Student: How does an antibody grip a row of exposed strands where acidic and basic side chains sit among small nonpolar ones? That is the problem posed by this site on a DUF3168 domain-containing protein from Actinomycetes.

The target sequence is: MTDRFDTVLADLVRELREAGIGRVDWDPSRLIAPCAVVTLTELEPGTLDGDLTATWETVLIAPDLSRTASIRQLASLLGAALTVIDTDDRIRASSVSLPSSGQHRLPALIITHTTPVKGT

The starting antibody Fv is: VH: QVQLKESGPGLVAPSQSLSITCTVSGFSLTSRGVHWVRQPPGKGLEWLGIIRYVGIIEYDSALMSRLSISKDNSKSQVFLKMNSLQSTDTAMYYCASGYFLRYLPLDYWGQGTLVTVSA VL: DVLMTQTPLSLPVSLGDQASISCRSSQILLAIKGKAYLEWYLQKPGQSPKLLIYKVSNRASGVPDRFSGSGSGTDFTLKISGVEAEDLGVYYCFQSQIAPPTFGGGTQLEIK

Structure prediction before any mutation:
């Protein structure tokens, strides 16, 4: 079943929350770690008229703790996220700042994944 | 049409801070991310960081203790700040962006602004 | 960090020749599905870089068919069939598969 990308986004956020990631949103302005942000990064034509392929980046962000504790937090977030997301591209480690935390750098994992969506 | 333009201080003394402003037009900073890239004279390109359209920031790992990136969506401006400048920070500084739906690759680049770190 | 090594550093050509530029990564740029996040940029003298190829082999809008990209794993190639004067400058590969994103050192394409 193919839905509009805004519906798919809402479903991804809800399912990630149900999987145990307590703070999940598409708008990170009020998020604090640990959290996940679901972002749309690409739309490209699919194989059927009117269908698109959406590329998402779901950013898993741990609080800045000891190295071991931050790794455990990221592993926990990843485990939860992978019950929802079929990884079909890459997962990469990064260091990010959230809008709410200014310039504070937080450890992160970024999952790139795709879904079919309706064009309009 | 999409345009990016960097404005920086030109000459800066060592140990001081660098501030560069990237002013964008033809798109909203709420719809596209902006990258910073630098190029020392006669040398190659070096990626510095990105501020994503949602406001998440990623930095180069070697420079992240000295770099800050921020933006003002209403002014269409992205800011790069770098502390503790050294002569090795002399470079042309670029801001760059992709399309709305593809923040990578870097389709659009500013003309660059030269920053010279010299006593 | 992933080191991107370009060869040759300088590539003198005659107009109309075929040119081939290599980019090798210090780590495998593994794509589970599709192509790796590997791009090619051209910087002409006195100009900002310009996108040529993204995701290994896709030409950016307005880029002539004489430019083609290929490769996988650690080895990537940009080919230019029938070099024209407007193609002269420095070519950079760029990977964003593994953080942080990194540029290659550049290849100068110049007239013999």
């Amino acid at each position: 079943m193919t839905d509009r990308f805004d519906t798919v986004l809402a479903d991804l956020v809800r399912e990630l929350r149900e999987a145990g990631i307590g703070r999940v949103d598409w708008d990170p302005s009020r998020l604090i770690a640990p959290c996940a942000v679901v972002t749309l990064t690409e739309l490209e034509p699919g194989t059927l008229d009117g269908d698109l392929t959406a590329t998402w980046e779901t950013v898993l962000i741990a609080p800045d703790l000891s190295r071991t504790a931050s790794i455990r937090q990221l592993a926990s977030l990843l485990g939860a996220a992978l019950t929802v997301i079929d990884t079909d591209d890459r997962i990469r480690a990064s260091s990010v700042s959230l809008p709410s935390s200014g310039q504070h750098r937080l450890p992160a994992l970024i999952i790139t994944h795709t879904t079919p969506v309706k064009g309009t | 049409q999409v345009q990016l333009k960097e404005s920086g201080p030109g000459l800066v003394a060592p140990s001081q801070s660098l501030s560069i402003t990237c002013t964008v037009s033809g798109f909203s900073l709420t719809s596209r991310g902006v990258h910073w890239v630098r190029q020392p004279p006669g040398k190659g390109l070096e990626w510095l960081g990105i501020i994503r359209y949602v406001g998440i920031i990623e930095y180069d790992s070697a420079l992240m203790s000295r770099l800050s990136i921020s933006k003002d969506n209403s002014k269409s401006q992205v800011f790069l700040k770098m502390n503790s400048l050294q002569s090795t920070d002399t470079a042309m500084y670029y801001c760059a962006s992709g399309y709305f739906l593809r923040y990578l690759p870097l389709d659009y680049w500013g003309q660059g602004t030269l920053v010279t770190v010299s006593a | 960090d992933v080191l991107m090594t370009q060869t040759p550093l300088s590539l003198p050509v005659s107009l109309g020749d075929q040119a081939s530029i290599s980019c090798r990564s210090s780590q495998i740029l593994l794509a589970i599905k599709g192509k790796a996040y590997l791009e090619w940029y051209l910087q002409k003298p006195g100009q900002s870089p310009k996108l040529l190829i993204y995701k290994v082999s896709n030409r950016a809008s307005g880029v002539p068919d004489r430019f083609s990209g290929s490769g996988s794993g650690t080895d990537f190639t940009l080919k230019i069939s029938g070099v024209e004067a407007e193609d002269l400058g420095v070519y950079y590969c760029f990977q964003s598969q593994i953080a942080p994103p990194t540029f290659g050192g550049g290849t100068q394409l110049e007239i013999k």

Tutor: It has to suit both charge and shape. All structures and effects on binding here are a model's predictions, not measurements. Numbering runs sequentially along each chain, and residues without a heavy-chain or light-chain label are the target's. Each step is compared with the baseline, the best design so far.

Student: Does heavy-chain I56M improve recognition of the target?

Tutor: No, predicted recognition worsens greatly. Heavy-chain Ile56, in CDR-H2, rests against Pro28, Val37, Val59 and Val96. The methionine variant has no reliable pose, so I can only infer that this nonpolar patch prefers a compact, branched side chain.

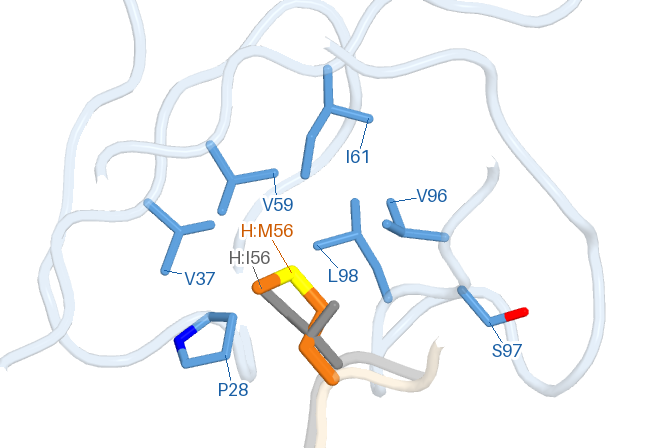
Heavy-chain I56M near target Pro28, Val37, Val59 and Val96, with the old side chain gray, the new one orange and the target blue. In every panel, a dashed line is a polar contact in that particular model; the description keeps to bonds found in a majority of the models.

Student: After heavy-chain R52H and light-chain I32K together, does binding go down?

Tutor: Yes, it is predicted to fall. Heavy-chain Arg52 forms a salt bridge with Glu57, and light-chain Ile32 lies against Asp88 and Asp89. Lysine might seem suited to those acids, but the variant cannot be placed confidently, and the two effects cannot be separated.

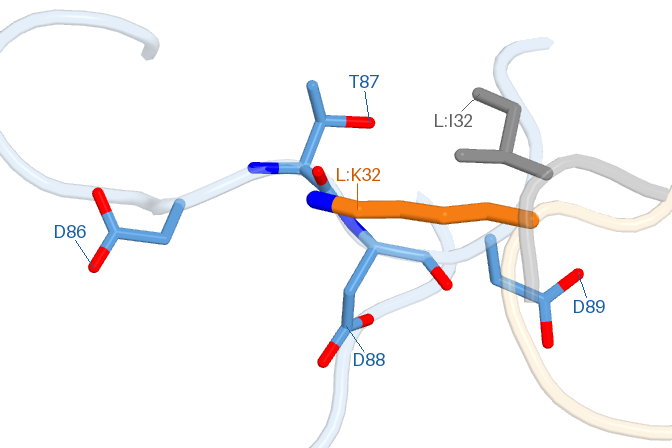
Light-chain I32K, laid onto the earlier pose, near target Asp88 and Asp89.

Student: Is the heavy-chain L101Q variant a poorer binder than the baseline?

Tutor: Yes, a much poorer one in the model. Heavy-chain Leu101, in CDR-H3, touches Leu40. No dependable pose emerges with glutamine, whose polar amide is probably a poor partner for leucine.

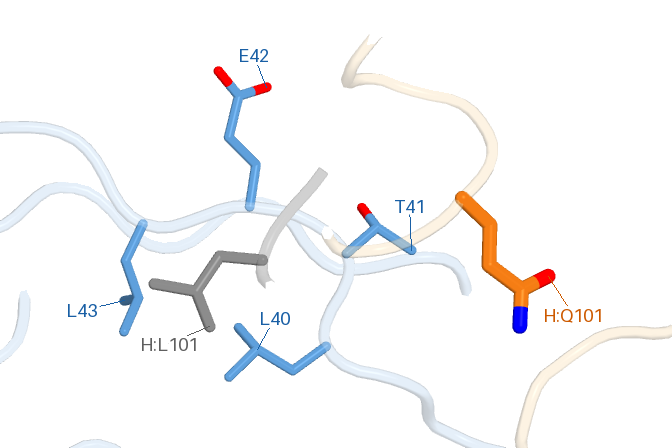
Heavy-chain L101Q, laid onto the earlier pose, near target Leu40 and Thr41.

Student: Does heavy-chain V54L make the association less stable?

Tutor: Yes, computed stability drops. Heavy-chain Val54 fits against Pro28 and Thr39. Leucine is also nonpolar but longer, so crowding is plausible, though the new pose is too uncertain to show it.

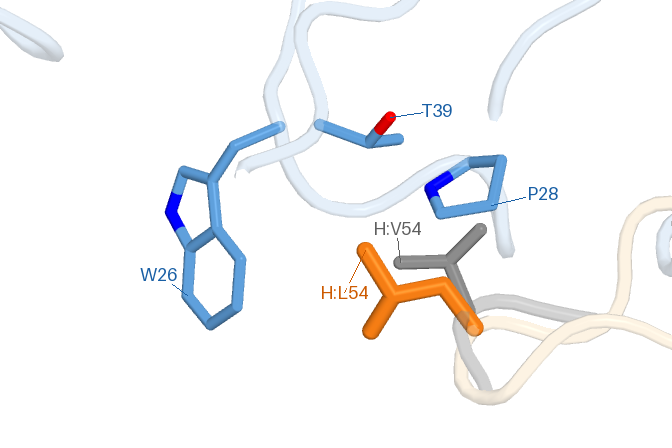
Heavy-chain V54L near target Trp26, Pro28 and Thr39.

Student: Does heavy-chain L101G improve recognition?

Tutor: No, predicted recognition is far worse, with no trustworthy pose. Glycine removes the side chain that meets Leu40. Like glutamine, it suggests that nonpolar bulk matters here.

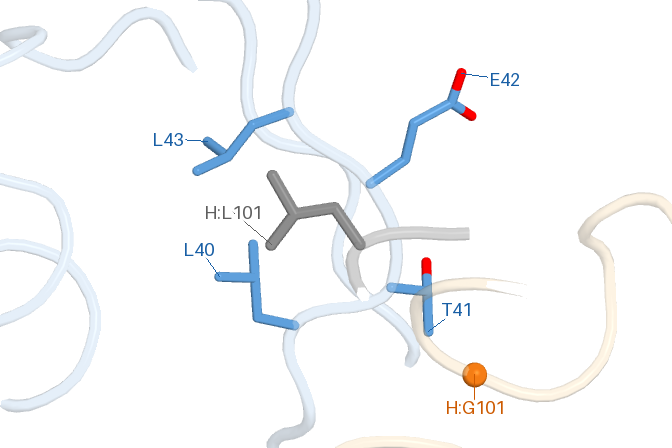
Heavy-chain L101G, laid onto the earlier pose, near target Leu40 and Thr41.

Student: With heavy-chain I57T and light-chain I32L, does binding fall?

Tutor: No, predicted binding rises greatly, and both changes enter the baseline. Heavy-chain Thr57 keeps the backbone hydrogen bond to Ser97 but gives up isoleucine's packing there. Light-chain Leu32 meets Asp88 and Asp89 as before. A hydrogen bond to Gln103 passes from heavy-chain Ile69 to heavy-chain Ser68, and heavy-chain Tyr103 loses its bond to Glu57. These shifts do not explain the gain, and neither change can claim it alone.

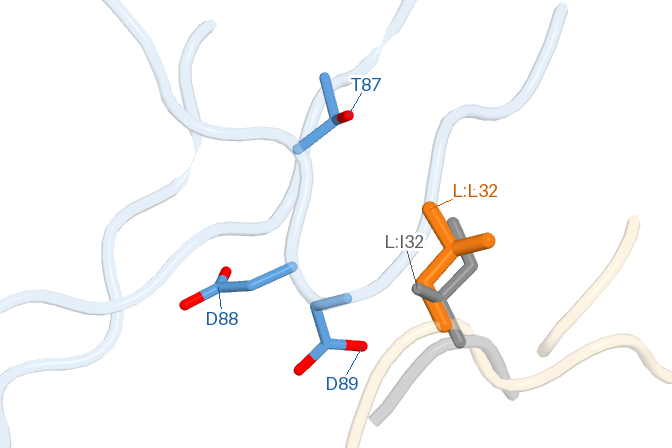
Light-chain I32L near target Thr87, Asp88 and Asp89.

Student: Is the light-chain V56T variant a poorer binder?

Tutor: Yes, far poorer by prediction, and its placement is uncertain. Light-chain Val56 has no consistent contact with the target, so contacts offer no explanation. Perhaps it supports the shape of CDR-L2.

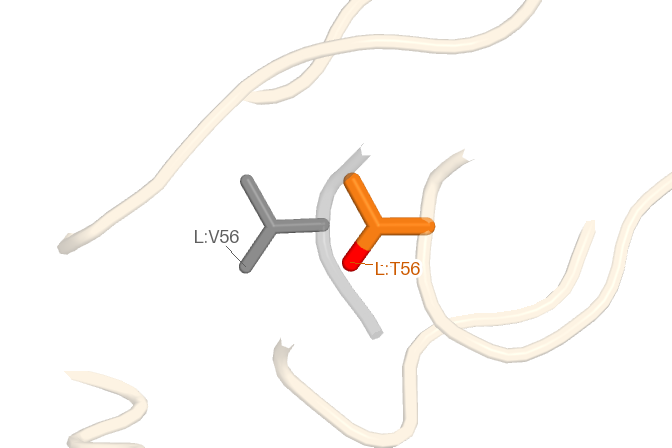
Light-chain V56T, with no target residue close enough to draw.

Student: Does light-chain P101D destabilize the association?

Tutor: No, the modelled association becomes more stable, and this change is kept. Light-chain Pro101, in CDR-L3, makes no lasting contact, whereas aspartate forms a salt bridge with Arg92. Light-chain Ser96 also gains a backbone hydrogen bond to that arginine. The extra acid probably helps because Arg92 sits near another positive charge, heavy-chain Arg52.

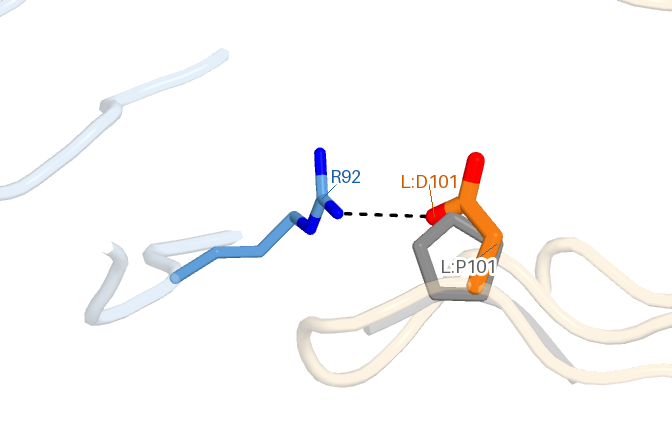
Light-chain P101D beside target Arg92.

Student: Does light-chain Y37F give better recognition?

Tutor: No, computed recognition worsens sharply. Light-chain Tyr37, in CDR-L1, hydrogen-bonds to Asp89 and leans on both Asp89 and Arg90. Phenylalanine keeps only the Arg90 contact. Despite new contacts elsewhere, the missing hydroxyl appears costly.

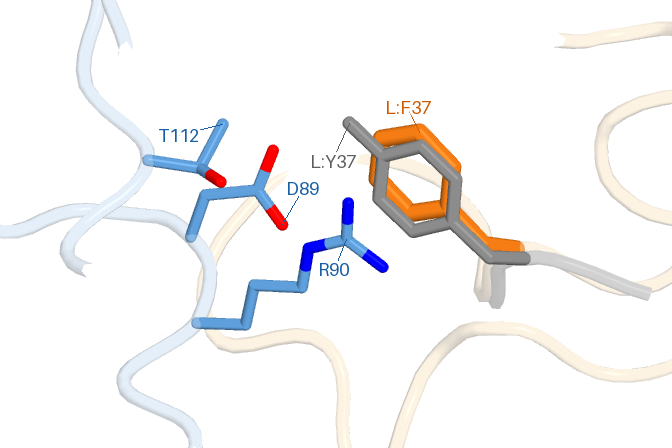
Light-chain Y37F near target Asp89, Arg90 and Thr112.

Student: After light-chain K55Q, does binding decline?

Tutor: Yes, the model expects a decline. Light-chain Lys55 only grazes Asp89 in this baseline, and glutamine has no steady partner. The lysine pairs with Glu42 in the starting design, so its charge may suit these acidic surroundings. Light-chain Ser96 also loses a hydrogen bond to Arg90.

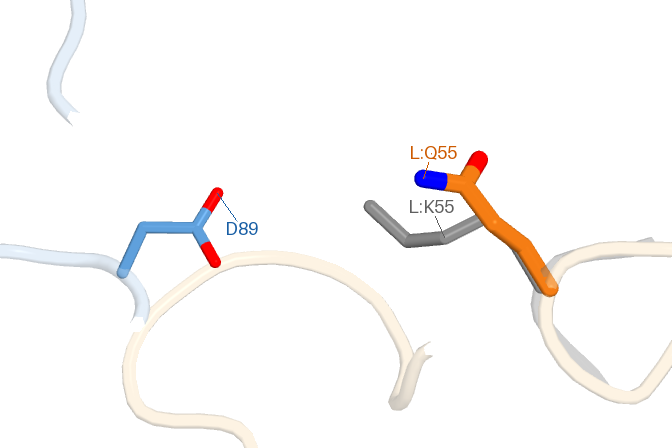
Light-chain K55Q near target Asp89.

Student: Is the heavy-chain Y103W variant a weaker binder than the baseline?

Tutor: Yes, it is predicted to be much weaker. Tryptophan meets Thr41 and Glu57 just as tyrosine does, but heavy-chain Arg52 loses its packing against Glu57, and heavy-chain Leu101 against Thr41. The larger ring may displace its neighbours. New salt bridges from light-chain Lys55 to Glu42 and Glu44 do not compensate.

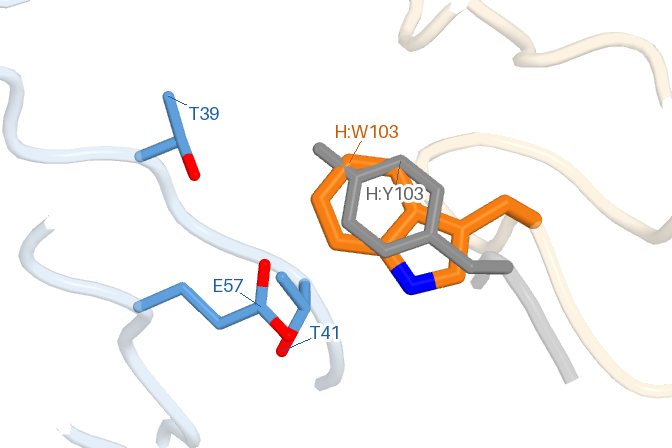
Heavy-chain Y103W near target Thr39, Thr41 and Glu57.

Student: On the present baseline, does heavy-chain L101G make the complex less stable?

Tutor: Yes, far less stable in the prediction. Glycine gains a backbone hydrogen bond with Leu43 but loses leucine's packing on Leu40 and Thr41, and two heavy-chain neighbours stop pressing against Glu57. A backbone bond seems no substitute for that side chain.

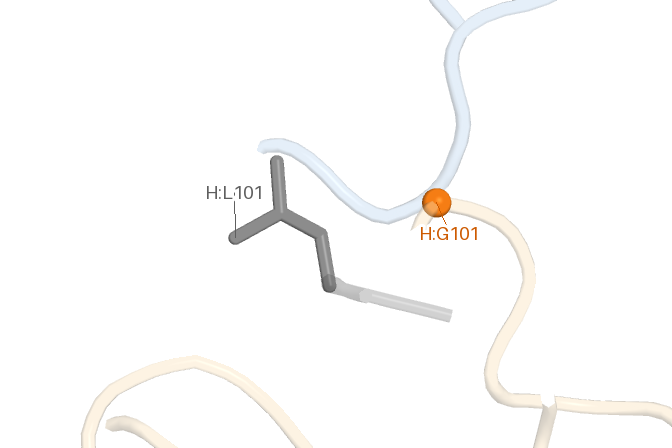
Heavy-chain L101G, with the old binder laid onto the new pose and no target residue close enough to draw.

Student: Does heavy-chain Y103L improve recognition?

Tutor: Yes, predicted recognition improves, and the change joins the baseline. Tyrosine presses on Thr41 and Glu57, while leucine only brushes them. No new contact accounts for the gain, but alongside the tryptophan result it suggests that less bulk fits better here.

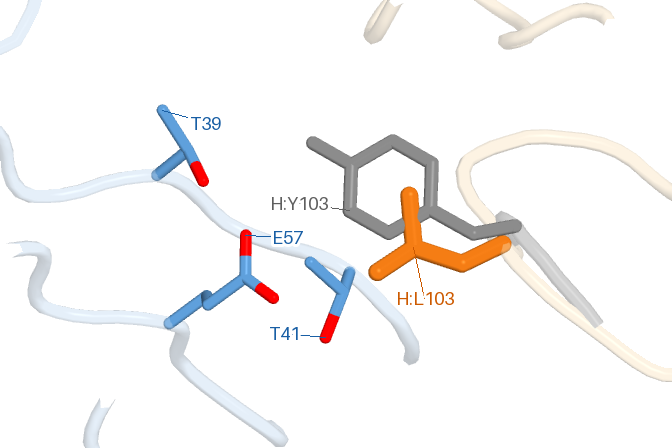
Heavy-chain Y103L near target Thr39, Thr41 and Glu57.

Student: With heavy-chain T57I and light-chain Q97R, does binding go down?

Tutor: Yes, computed binding goes down. The restored isoleucine keeps the backbone bond and regains packing on Ser97. Light-chain Gln97 only skims Arg90 and Arg92, whereas arginine lies against Arg90, and light-chain Ala99 loses touch with Arg92. Repulsion between like charges is plausible, but either change could be responsible.

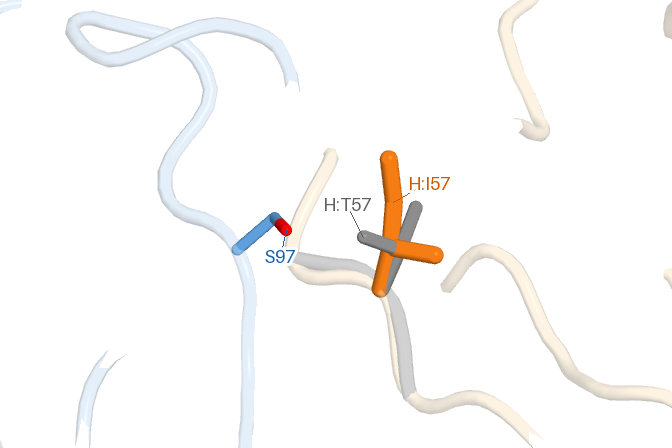
Heavy-chain T57I beside target Ser97.

Student: Is the variant with heavy-chain Y53H and light-chain D101W a poorer binder?

Tutor: Yes, far poorer in the model. Heavy-chain Tyr53 hydrogen-bonds to the backbone of Leu40, which the shorter histidine hardly reaches. Tryptophan trades the Arg92 salt bridge for a glancing touch, and light-chain Tyr37 loses its bond to Asp89. With several polar links gone together, the blame cannot be divided.

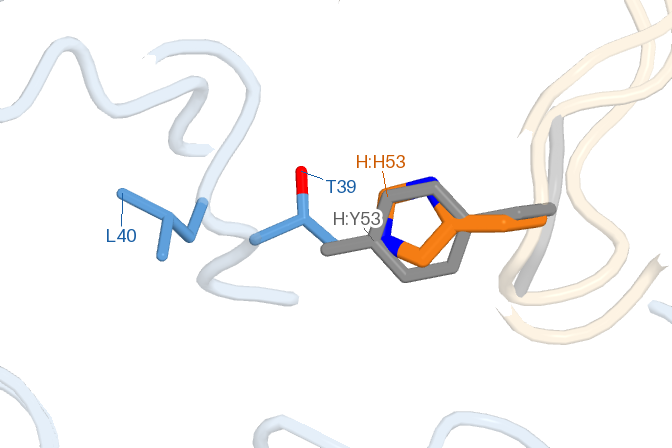
Heavy-chain Y53H near target Thr39 and Leu40.

Student: Does heavy-chain R52N make the association less stable?

Tutor: Yes, predicted stability falls steeply, leaving no convincing pose. Heavy-chain Arg52 both packs against Glu57 and pairs with its charge. Asparagine, like the earlier histidine, is shorter and lacks a dependable positive charge. The salt bridge apparently outweighs any repulsion from Arg92.

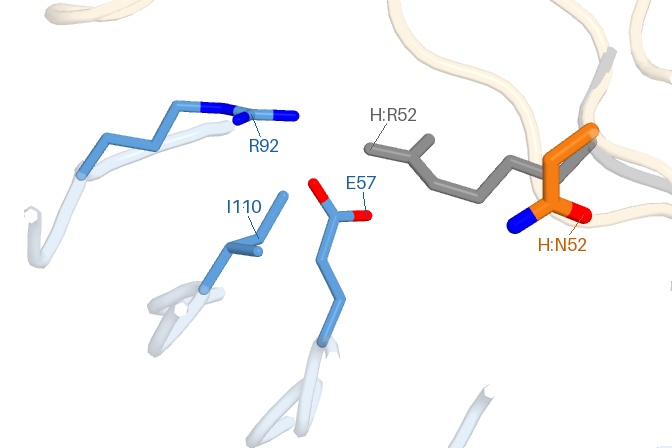
Heavy-chain R52N near target Glu57, Arg92 and Ile110.

Student: Do heavy-chain Y59H and light-chain Y37F together improve recognition?

Tutor: No, modelled recognition is far worse. Heavy-chain Tyr59 hydrogen-bonds to Gln103 and rests on Arg105; histidine stays on Arg105 and bonds to it instead. Phenylalanine again loses Asp89. Since light-chain Y37F is already very costly alone, the histidine's effect remains unclear.

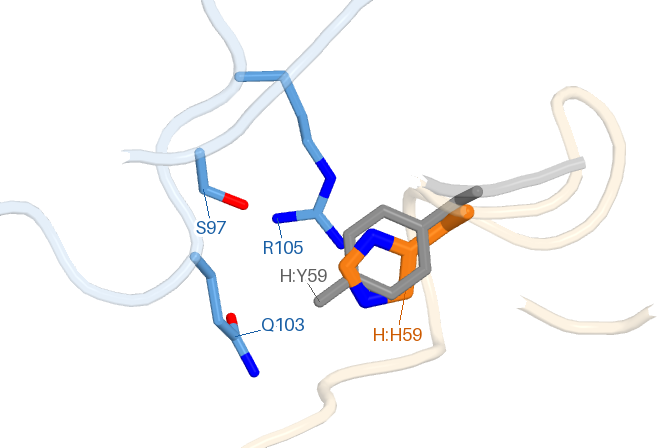
Heavy-chain Y59H near target Ser97, Gln103 and Arg105.

Student: Which design is best overall?

Tutor: The one carrying heavy-chain I57T and Y103L with light-chain I32L and P101D. Its interface is confidently modelled, and it is predicted to bind far better than the start.

Its sequence is: VH: QVQLKESGPGLVAPSQSLSITCTVSGFSLTSRGVHWVRQPPGKGLEWLGIIRYVGITEYDSALMSRLSISKDNSKSQVFLKMNSLQSTDTAMYYCASGYFLRLLPLDYWGQGTLVTVSA VL: DVLMTQTPLSLPVSLGDQASISCRSSQILLALKGKAYLEWYLQKPGQSPKLLIYKVSNRASGVPDRFSGSGSGTDFTLKISGVEAEDLGVYYCFQSQIAPDTFGGGTQLEIK

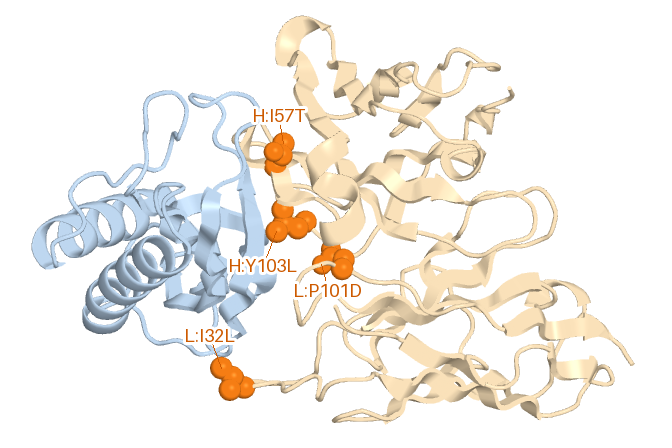
The final complex, with the target pale blue, the binder pale orange and the side chains that differ from the start as orange spheres.

Student: So what does this target want from a binder?

Tutor: The predictions favor matched charges: heavy-chain Arg52 for Glu57, heavy-chain Glu58 and light-chain Asp101 for Arg92, and a retained light-chain Lys55. They favor tyrosine at light-chain 37, with its hydroxyl on Asp89. Heavy-chain Tyr53, Thr57 and Tyr59 supply further hydrogen bonds to Leu40, Ser97 and Gln103, though none is tested alone.

For packing, they favor compact, branched heavy-chain Val54 and Ile56 around Pro28, heavy-chain Leu101 against Leu40 and Thr41, and leucine over an aromatic ring at heavy-chain 103. They argue against longer side chains on the Pro28 patch, glutamine or glycine at heavy-chain 101, threonine at light-chain 56, and giving up the partners of Glu57 or Asp89.